Target, an L,D-transpeptidase catalytic domain-containing protein: MRFRNALLLCSLAATVFIAGCSQTTSTAGSAPEGQKVATNQIFTSNYGAVEDHGYPLPAIPINRLDQRFHRQIVNYDTRERPGTIVVNTPNRFLYYVLPGGKAVRYGIGVGKAGFAWEGEAYVAWKQEWPTWHPPKEMAERKPEVAKYVEEGMGPGITNPLGARALYLFNEEGRDTLFRLHGTPEWSSIGTAASSGCIRLMNQDIIDLYSRVRPGRNARVVVQQ

Starting design, a 64-residue minibinder: MTKKEILELLKNLLEDKGAEEEHPYEYKDIRKKMKEELGLDPNLSPEEAMKEVEKLLKKEEKKQ

Modelled complex:
């Protein structure tokens, strides 16, 4: 039989590059002791301006937000199956469970309604660029929104629901009134926001929305 | 979502009087979008929509 060997290419004046089969020599150096989070894939560069369905979304000044709230893939030990959404309101995170003990983690803002409920649900319906109807009691406190109660505020960069909404129903098939939605107010991420349920930056809810197929298999767990 | 899944969801919304009383305008818009997705007249009354949904659900069952 013949010789074969990439390593015997030294008899060729061929360009030695690469790189191909020994490429795993890229030095994934071990993390320094005491540095545990440096290995997460963080999507900080994904918060630029975009046009979505004809609506402009401004870039988020993402460097002004604590990096723990940037979308990232984390190790996540859970009993929940891949595709489950876990909302952790105390820590202001939402997890989309992935195979292999990982999750996509999003930073969230949590409004008054977001603290009023916990339990199990599923995403029954999802909607791009929803119309916003303030509740009547909000319009009583904030007369400037009263005109939107019946007709709603149409889609746009000032709409409090932002670019997407996911509608949560309970096991009985009834609406929990709990919503996962976007927001133009990136600075409210990581806080107890004054209104809404669970808000994500618009660039983040667009990503989550693309992963979710509505139906009883689109499981959501809300933890307080 | 399948057509059957949207029909079942719309039926559930049409039957949920509690949520309708709290958020009538939001639910009107949501039902309108579901009717459009199903190819129904988006201006059907709740009663008319329920009749169409039940008819279409029977049709979906026969396809199985």
């Amino acid at each position: 039989m013949r010789f074969r060997n990439a390593l015997l290419l030294c008899s060729l004046a061929a360009t030695v590059f690469i790189a191909g089969c020994s490429q795993t020599t890229s030095t994934a150096g071990s993390a320094p002791e005491g540095q545990k989070v440096a290995t997460n894939q963080i999507f900080t560069s994904n918060y630029g301006a975009v046009e979505d369905h004809g609506y402009p979304l401004p870039a988020i000044p993402i460097n002004r937000l604590d990096q723990r709230f940037h979308r990232q893939i984390v190790n996540y030990d859970t009993r929940e199956r891949p595709g489950t959404i876990v909302v952790n309101t105390p820590n202001r995170f939402l997890y989309y469970v992935l195979p292999g003990g990982k999750a996509v983690r999003y930073g969230i803002g949590v409004g008054k309604a977001g603290f009023a409920w916990e339990g199990e649900a599923y995403v029954a319906w999802k909607q791009e660029w929803p119309t916003w109807h303030p509740p009547k009691e909000m319009a009583e406190r904030k007369p400037e929104v009263a005109k939107y109660v019946e007709e709603g505020m149409g889609p746009g960069i000032t709409n409090p629901l932002g670019a997407r909404a996911l509608y949560l129903f309970n096991e009985e098939g009834r609406d929990t009134l709990f919503r996962l939605h976007g927001t133009p107010e990136w600075s409210s991420i990581g806080t107890a926001a004054s209104s809404g349920c669970i808000r994500l930056m618009n660039q983040d809810i667009i990503d989550l929305y693309s992963r979710v197929r509505p139906g009883r298999n689109a499981r959501v767990v809300v933890q307080q | 979502m399948t057509k059957k899944e949207i029909l079942e969801l719309l039926k559930n919304l049409l039957e949920d009087k509690g949520a309708e009383e709290e958020h009538p305008y939001e639910y009107k818009d949501i039902r309108k979008k579901m009717k459009e997705e199903l190819g129904l007249d988006p201006n059907l009354s709740p009663e008319e929509a329920m009749k169409e949904v039940e008819k279409l659900l029977k049709k979906e069952e026969k396809k199985q």

The site comprised a strand surface on the target, including Trp125, Tyr167, Phe169 and Arg179, bordered by loops carrying His133 and Arg174 to Leu177. The binder's first and third helices lay against it. All structures and binding effects reported here were computed rather than measured. Each mutant was compared with the baseline, the best design up to that point.

In the Leu13Glu + Glu26Tyr mutant, the predicted interaction was greatly weakened, and no reliable binding mode emerged. Leu13 had rested on target Phe169, and Glu26 had formed a salt bridge with target Arg179. Placing a charge against an aromatic ring or removing a charge pair could each explain the loss.

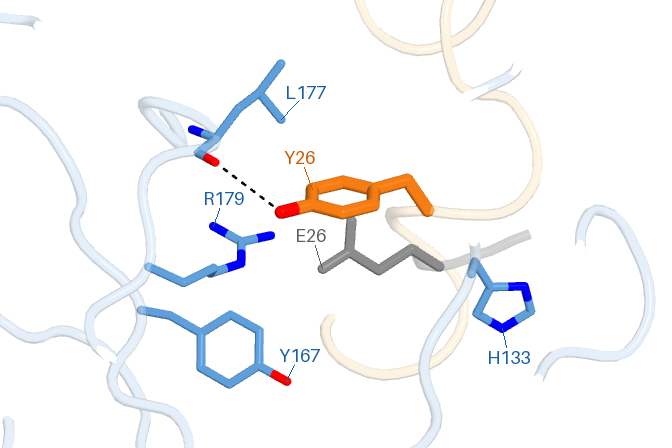
Glu26Tyr near target His133, Tyr167, Leu177 and Arg179, with the old side chain gray, the new one orange and target residues blue. Here and below, any dashes link polar atoms that lie close in one sampled model; the text goes by what most predictions agree on, which may be fewer bonds.

Leu13Val + Tyr27His was predicted to outperform the baseline and replaced it. Val13, smaller but still nonpolar, kept the contact with target Phe169. His27 retained tyrosine's hydrogen bond to target Asp175 but left Leu177, which binder Glu22 now touched. Binder Asp16 packed against target Arg174 and gained a hydrogen bond to the Asp175 backbone. The smaller side chains may have let this loop fit more closely.

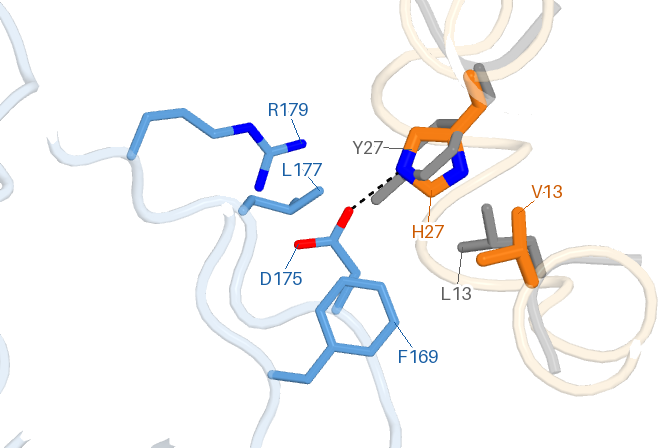
Tyr27His and Leu13Val with target Phe169, Asp175, Leu177 and Arg179.

With Met1Tyr + Lys33Tyr, predicted affinity fell sharply, and the binder could not be placed with confidence. Met1 had lain against target Trp125 and Pro214, and Lys33 against target Gln127. Rigid rings may have fitted poorly where flexible chains had sat.

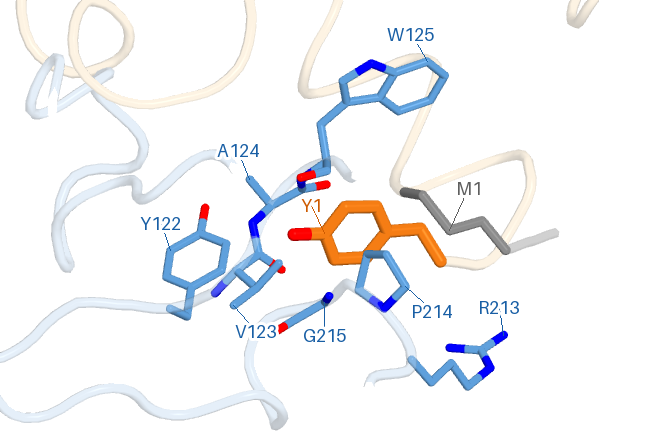
Met1Tyr, overlaid on the earlier design's pose, near target Trp125, Arg213 and Pro214.

In the Asp16Thr + Tyr25Lys mutant, the modelled interaction was much weaker, with no dependable pose. Threonine removed the carboxylate beside target Arg174, while lysine replaced a ring that had covered target His133, Val149 and Glu150. The two effects could not be separated.

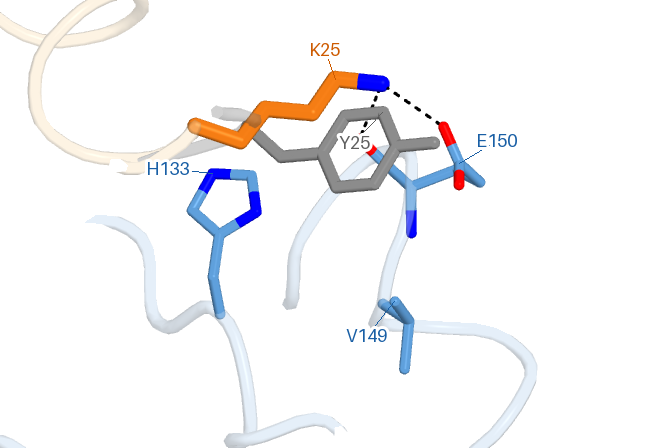
Tyr25Lys with target His133, Val149 and Glu150.

Glu22Arg + Asp29Tyr outperformed the baseline in the predictions and was carried forward. Arg22 touched target Leu177, as glutamate had. In the third helix, Tyr29 exchanged aspartate's hydrogen bond to target His133 for one to the Thr131 backbone, and packed against both residues. The ring's wider coverage plausibly helped, although neither mutation was tested alone.

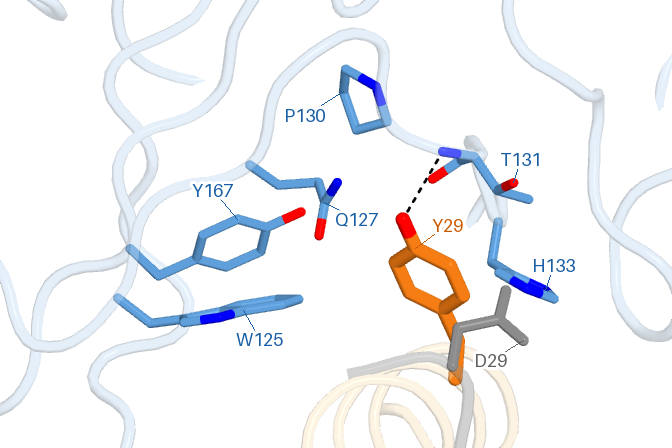
Asp29Tyr near target Pro130, Thr131 and His133.

With Asp16Lys + Arg22Asn, expected affinity dropped steeply, and no convincing complex formed. Lysine put a positive charge beside target Arg174, where Asp16 had also bonded to the Asp175 backbone, so repulsion was a plausible cause. Asn22 also offered less reach toward target Leu177.

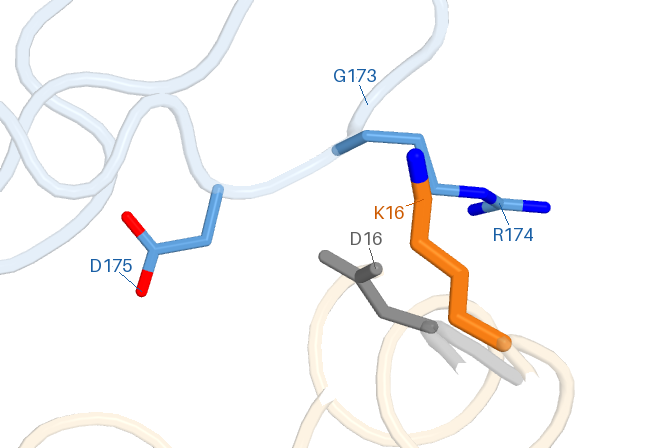
Asp16Lys, overlaid on the earlier design's pose, beside target Gly173, Arg174 and Asp175.

In the Arg22Met + Tyr25Thr mutant, the computed interaction was severely weakened, leaving the pose uncertain. Arg22 had touched target Leu177, a contact that methionine should suit chemically. Tyr25 had packed on target His133 and Val149 and hydrogen-bonded to Glu150. Threonine is shorter and less favorable in helices, but the cause remained unresolved.

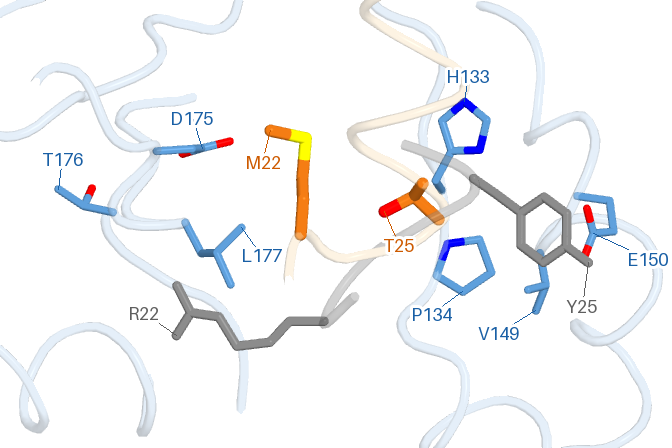
Tyr25Thr and Arg22Met near target His133, Val149, Glu150 and Leu177.

His23Asn + Lys35Met was predicted to surpass the baseline and took its place. In a binder loop, His23 had packed against target Pro135 and Leu177, whereas Asn23 hydrogen-bonded to the target's His133 backbone. A short amide suits such an exposed backbone group. Position 35 made no persistent target contact before or after, though an indirect contribution remained possible.

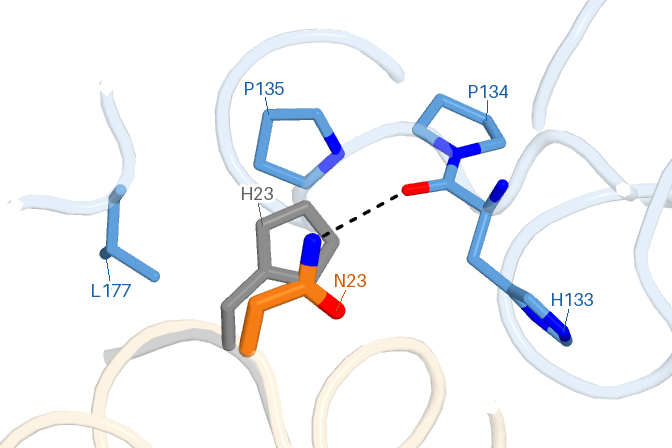
His23Asn with target His133, Pro134, Pro135 and Leu177.

With Met1Gln + Arg22Gln, predicted affinity was preserved, and the baseline stood. Gln1 lost methionine's packing on target Trp125, but kept Pro214 and added a hydrogen bond to the Ala124 backbone, perhaps an even trade. Gln22 still touched target Leu177, suggesting that this position did not need a positive charge.

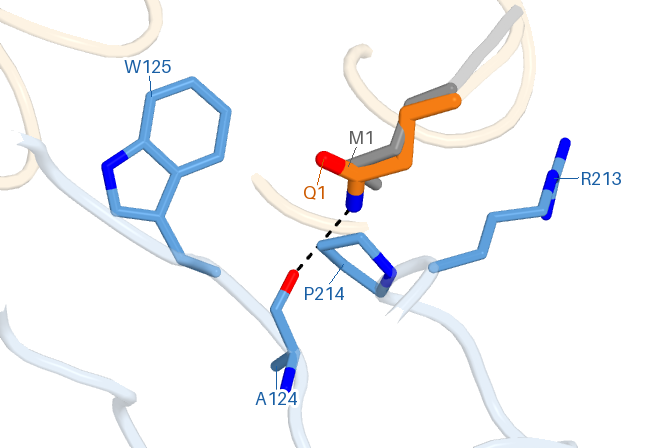
Met1Gln with target Ala124, Trp125, Arg213 and Pro214.

In the Glu5Leu + Ala19Gln mutant, the modelled interaction was weakened. Leu5 lost the first helix's salt bridge to target Arg213 and found no replacement. Where Ala19 had simply touched target Asp175, Gln19 also bonded to its backbone and reached Leu177, and binder Asn23 met target Pro135. The lost charge pair may have outweighed these additions, or glutamine may itself have been unfavorable.

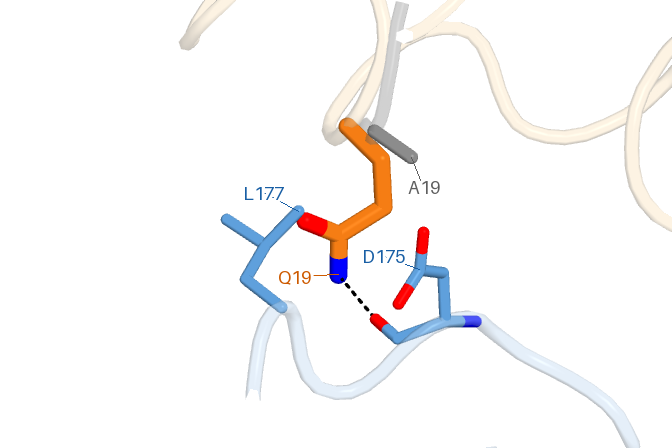
Ala19Gln with target Asp175 and Leu177.

Asn12Thr + Asn23Val was predicted to perform like the baseline and was not kept. Position 12 only grazed target Gly173 and Arg174 in either form. Val23 gave up the hydrogen bond to the target's His133 backbone and packed on Leu177 instead, so nonpolar contact apparently could stand in for the polar one.

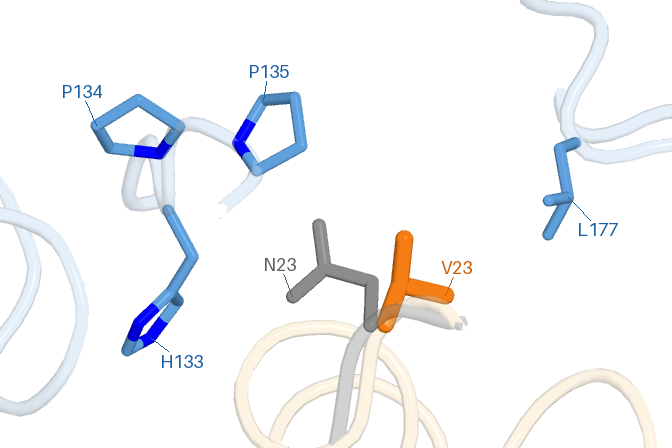
Asn23Val with target His133, Pro134, Pro135 and Leu177.

With Glu26Leu + Glu37Asp, computed affinity fell markedly. Leu26 touched target His133 but could not pair with Arg179, while Asp37 stayed against target Trp125. Elsewhere, binder Met1 and Leu9 lost Trp125 and binder Glu5 lost its bridge to Arg213, although Met1 gained target Gly215. As with tyrosine at position 26, the missing carboxylate was a likely cause, here perhaps compounded by a shift of the first helix.

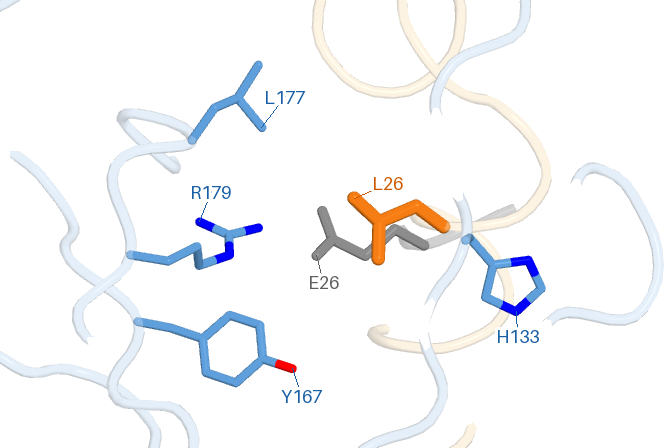
Glu26Leu with target His133, Tyr167, Leu177 and Arg179.

In the Ala19Ser + Tyr29Arg mutant, the predicted interaction was weakened. Ser19 touched target Asp175, as alanine had. Arg29 hydrogen-bonded to target His133 and the Glu151 backbone, and binder Glu26 gained contact with His133. However, tyrosine's packing on target Pro130 and its bond to the Thr131 backbone were lost, suggesting that the ring suited this loop better.

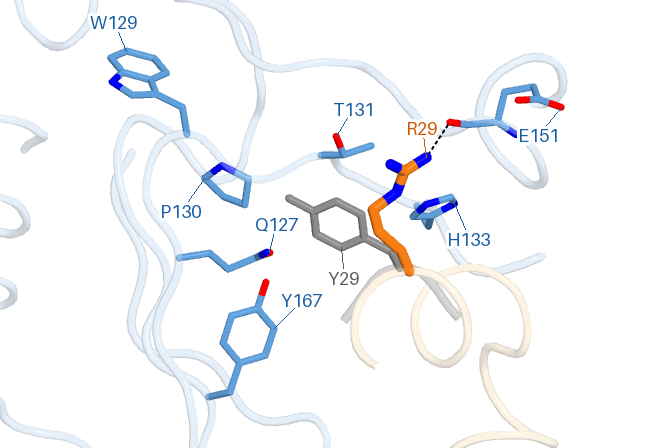
Tyr29Arg near target Pro130, Thr131, His133 and Glu151.

Ala19Ile + Arg22Lys underperformed the baseline in the model. Ile19, in the second helix, reached target Leu177 as well as Asp175, and Lys22 kept arginine's contact with Leu177. These contacts did not explain the decline, but every replacement of Ala19 had accompanied a loss, hinting that a small helix-forming residue fitted best.

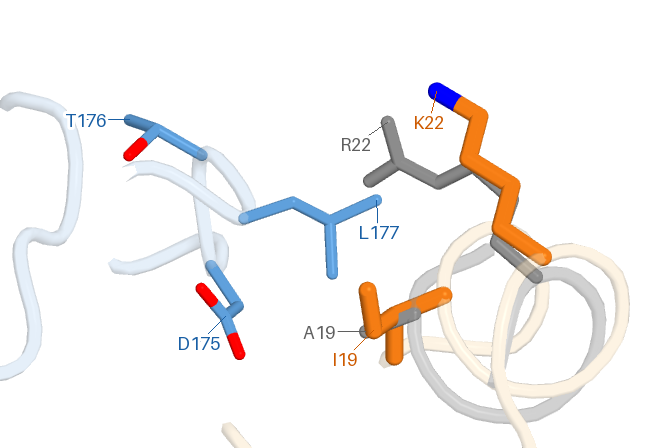
Ala19Ile and Arg22Lys with target Asp175, Thr176 and Leu177.

With Leu9Val + Met34Leu, expected affinity held level, and the baseline was retained. Val9 kept target Phe169 but no longer reached Ala124 or Trp125, while Leu34 stayed on Trp125. Binder Met1 and Ile6 also left Trp125, and binder Lys33 left Gln127. New packing from binder Ile30 and a hydrogen bond from binder Glu37, both to Trp125, may have compensated.

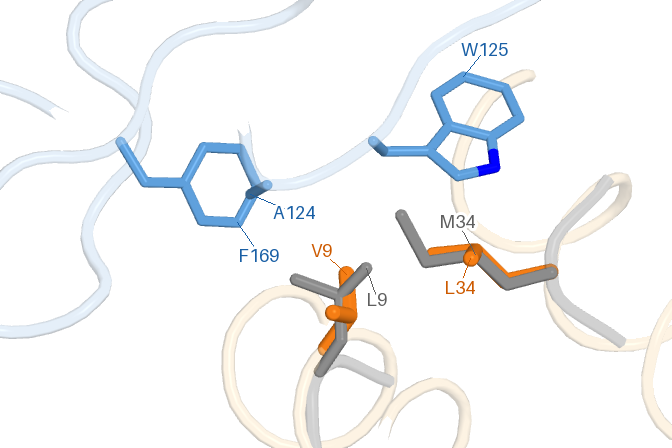
Leu9Val and Met34Leu with target Ala124, Trp125 and Phe169.

In the Leu9Val + Tyr25Gly mutant, the predicted interaction was preserved, again leaving the baseline in place. Val9 kept only target Phe169, and Gly25 lost the bond to target Glu150 and scarcely met His133 or Val149. The backbones of binder Glu21 and Arg22 gained hydrogen bonds to target Lys136, and binder Asn23 packed on Pro135. Glycine may have allowed a compensating adjustment, so ring loss alone could not account for the declines involving Lys25 and Thr25.

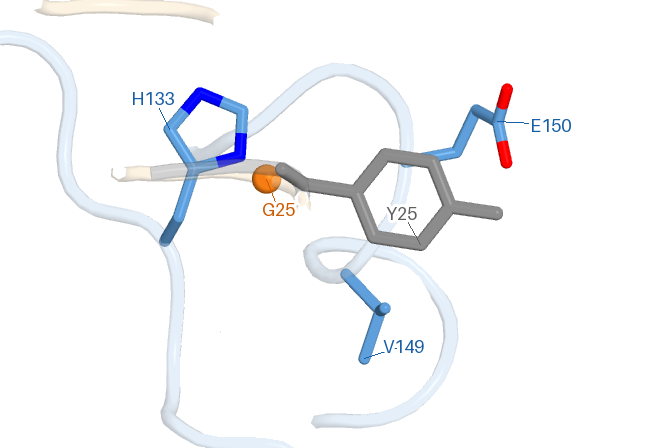
Tyr25Gly with target His133, Val149 and Glu150.

Asn12Asp + Asp16Ser was predicted to fall far below the baseline. Asp12 remained peripheral, brushing target Gly173 and Arg216 rather than Gly173 and Arg174. Ser16 lost the bond to the target's Asp175 backbone and hardly reached Arg174. A carboxylate one helical turn away apparently could not replace that of Asp16.

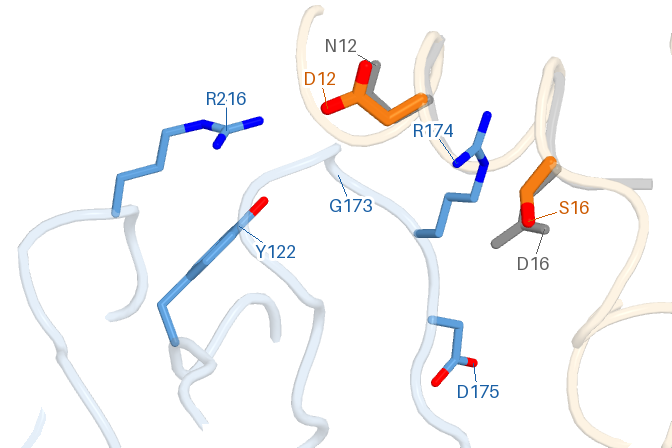
Asn12Asp and Asp16Ser near target Gly173, Arg174, Asp175 and Arg216.

The best design overall carried Leu13Val + Glu22Arg + His23Asn + Tyr27His + Asp29Tyr + Lys35Met. It was predicted to bind far better than the starting design, with a confidently modelled interface.

Final design: MTKKEILELLKNVLEDKGAEERNPYEHKYIRKKMMEELGLDPNLSPEEAMKEVEKLLKKEEKKQ

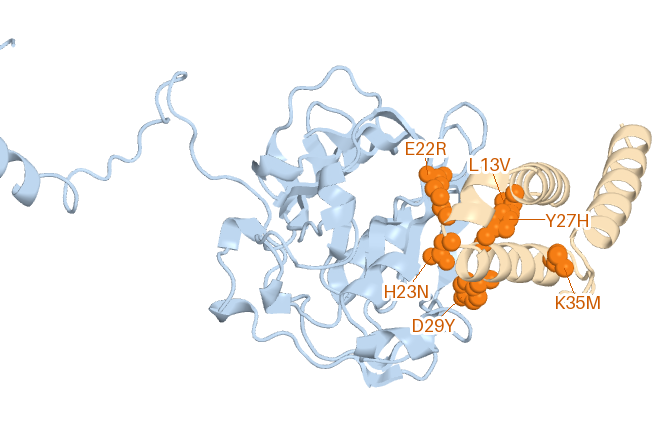
The final complex, with the target pale blue, the binder pale orange and side chains that differ from the start as orange spheres.

The predictions favored nonpolar binder residues over the target's aromatic strand surface: Met1, Ile6, Leu9 and Met34 on Trp125, Leu9 and Val13 on Phe169, and Ile30 on Tyr167. Around this patch they favored acids facing target arginines, namely Asp16 at Arg174, Glu26 at Arg179 and, less certainly, Glu5 at Arg213. Tyr29 suited the target's Pro130 to His133 loop, and Ala19 suited the spot beside Asp175. Position 22 accepted arginine or glutamine, 23 asparagine or valine, and 25 tyrosine or, with rearranged contacts, glycine.

The predictions argued most consistently against replacing Asp16, Glu26 or Ala19. They also cautioned against a charge at 13, tyrosines at 1 and 33 together, and lysine or threonine at 25. Because mutations were always paired, each of these preferences remained an inference.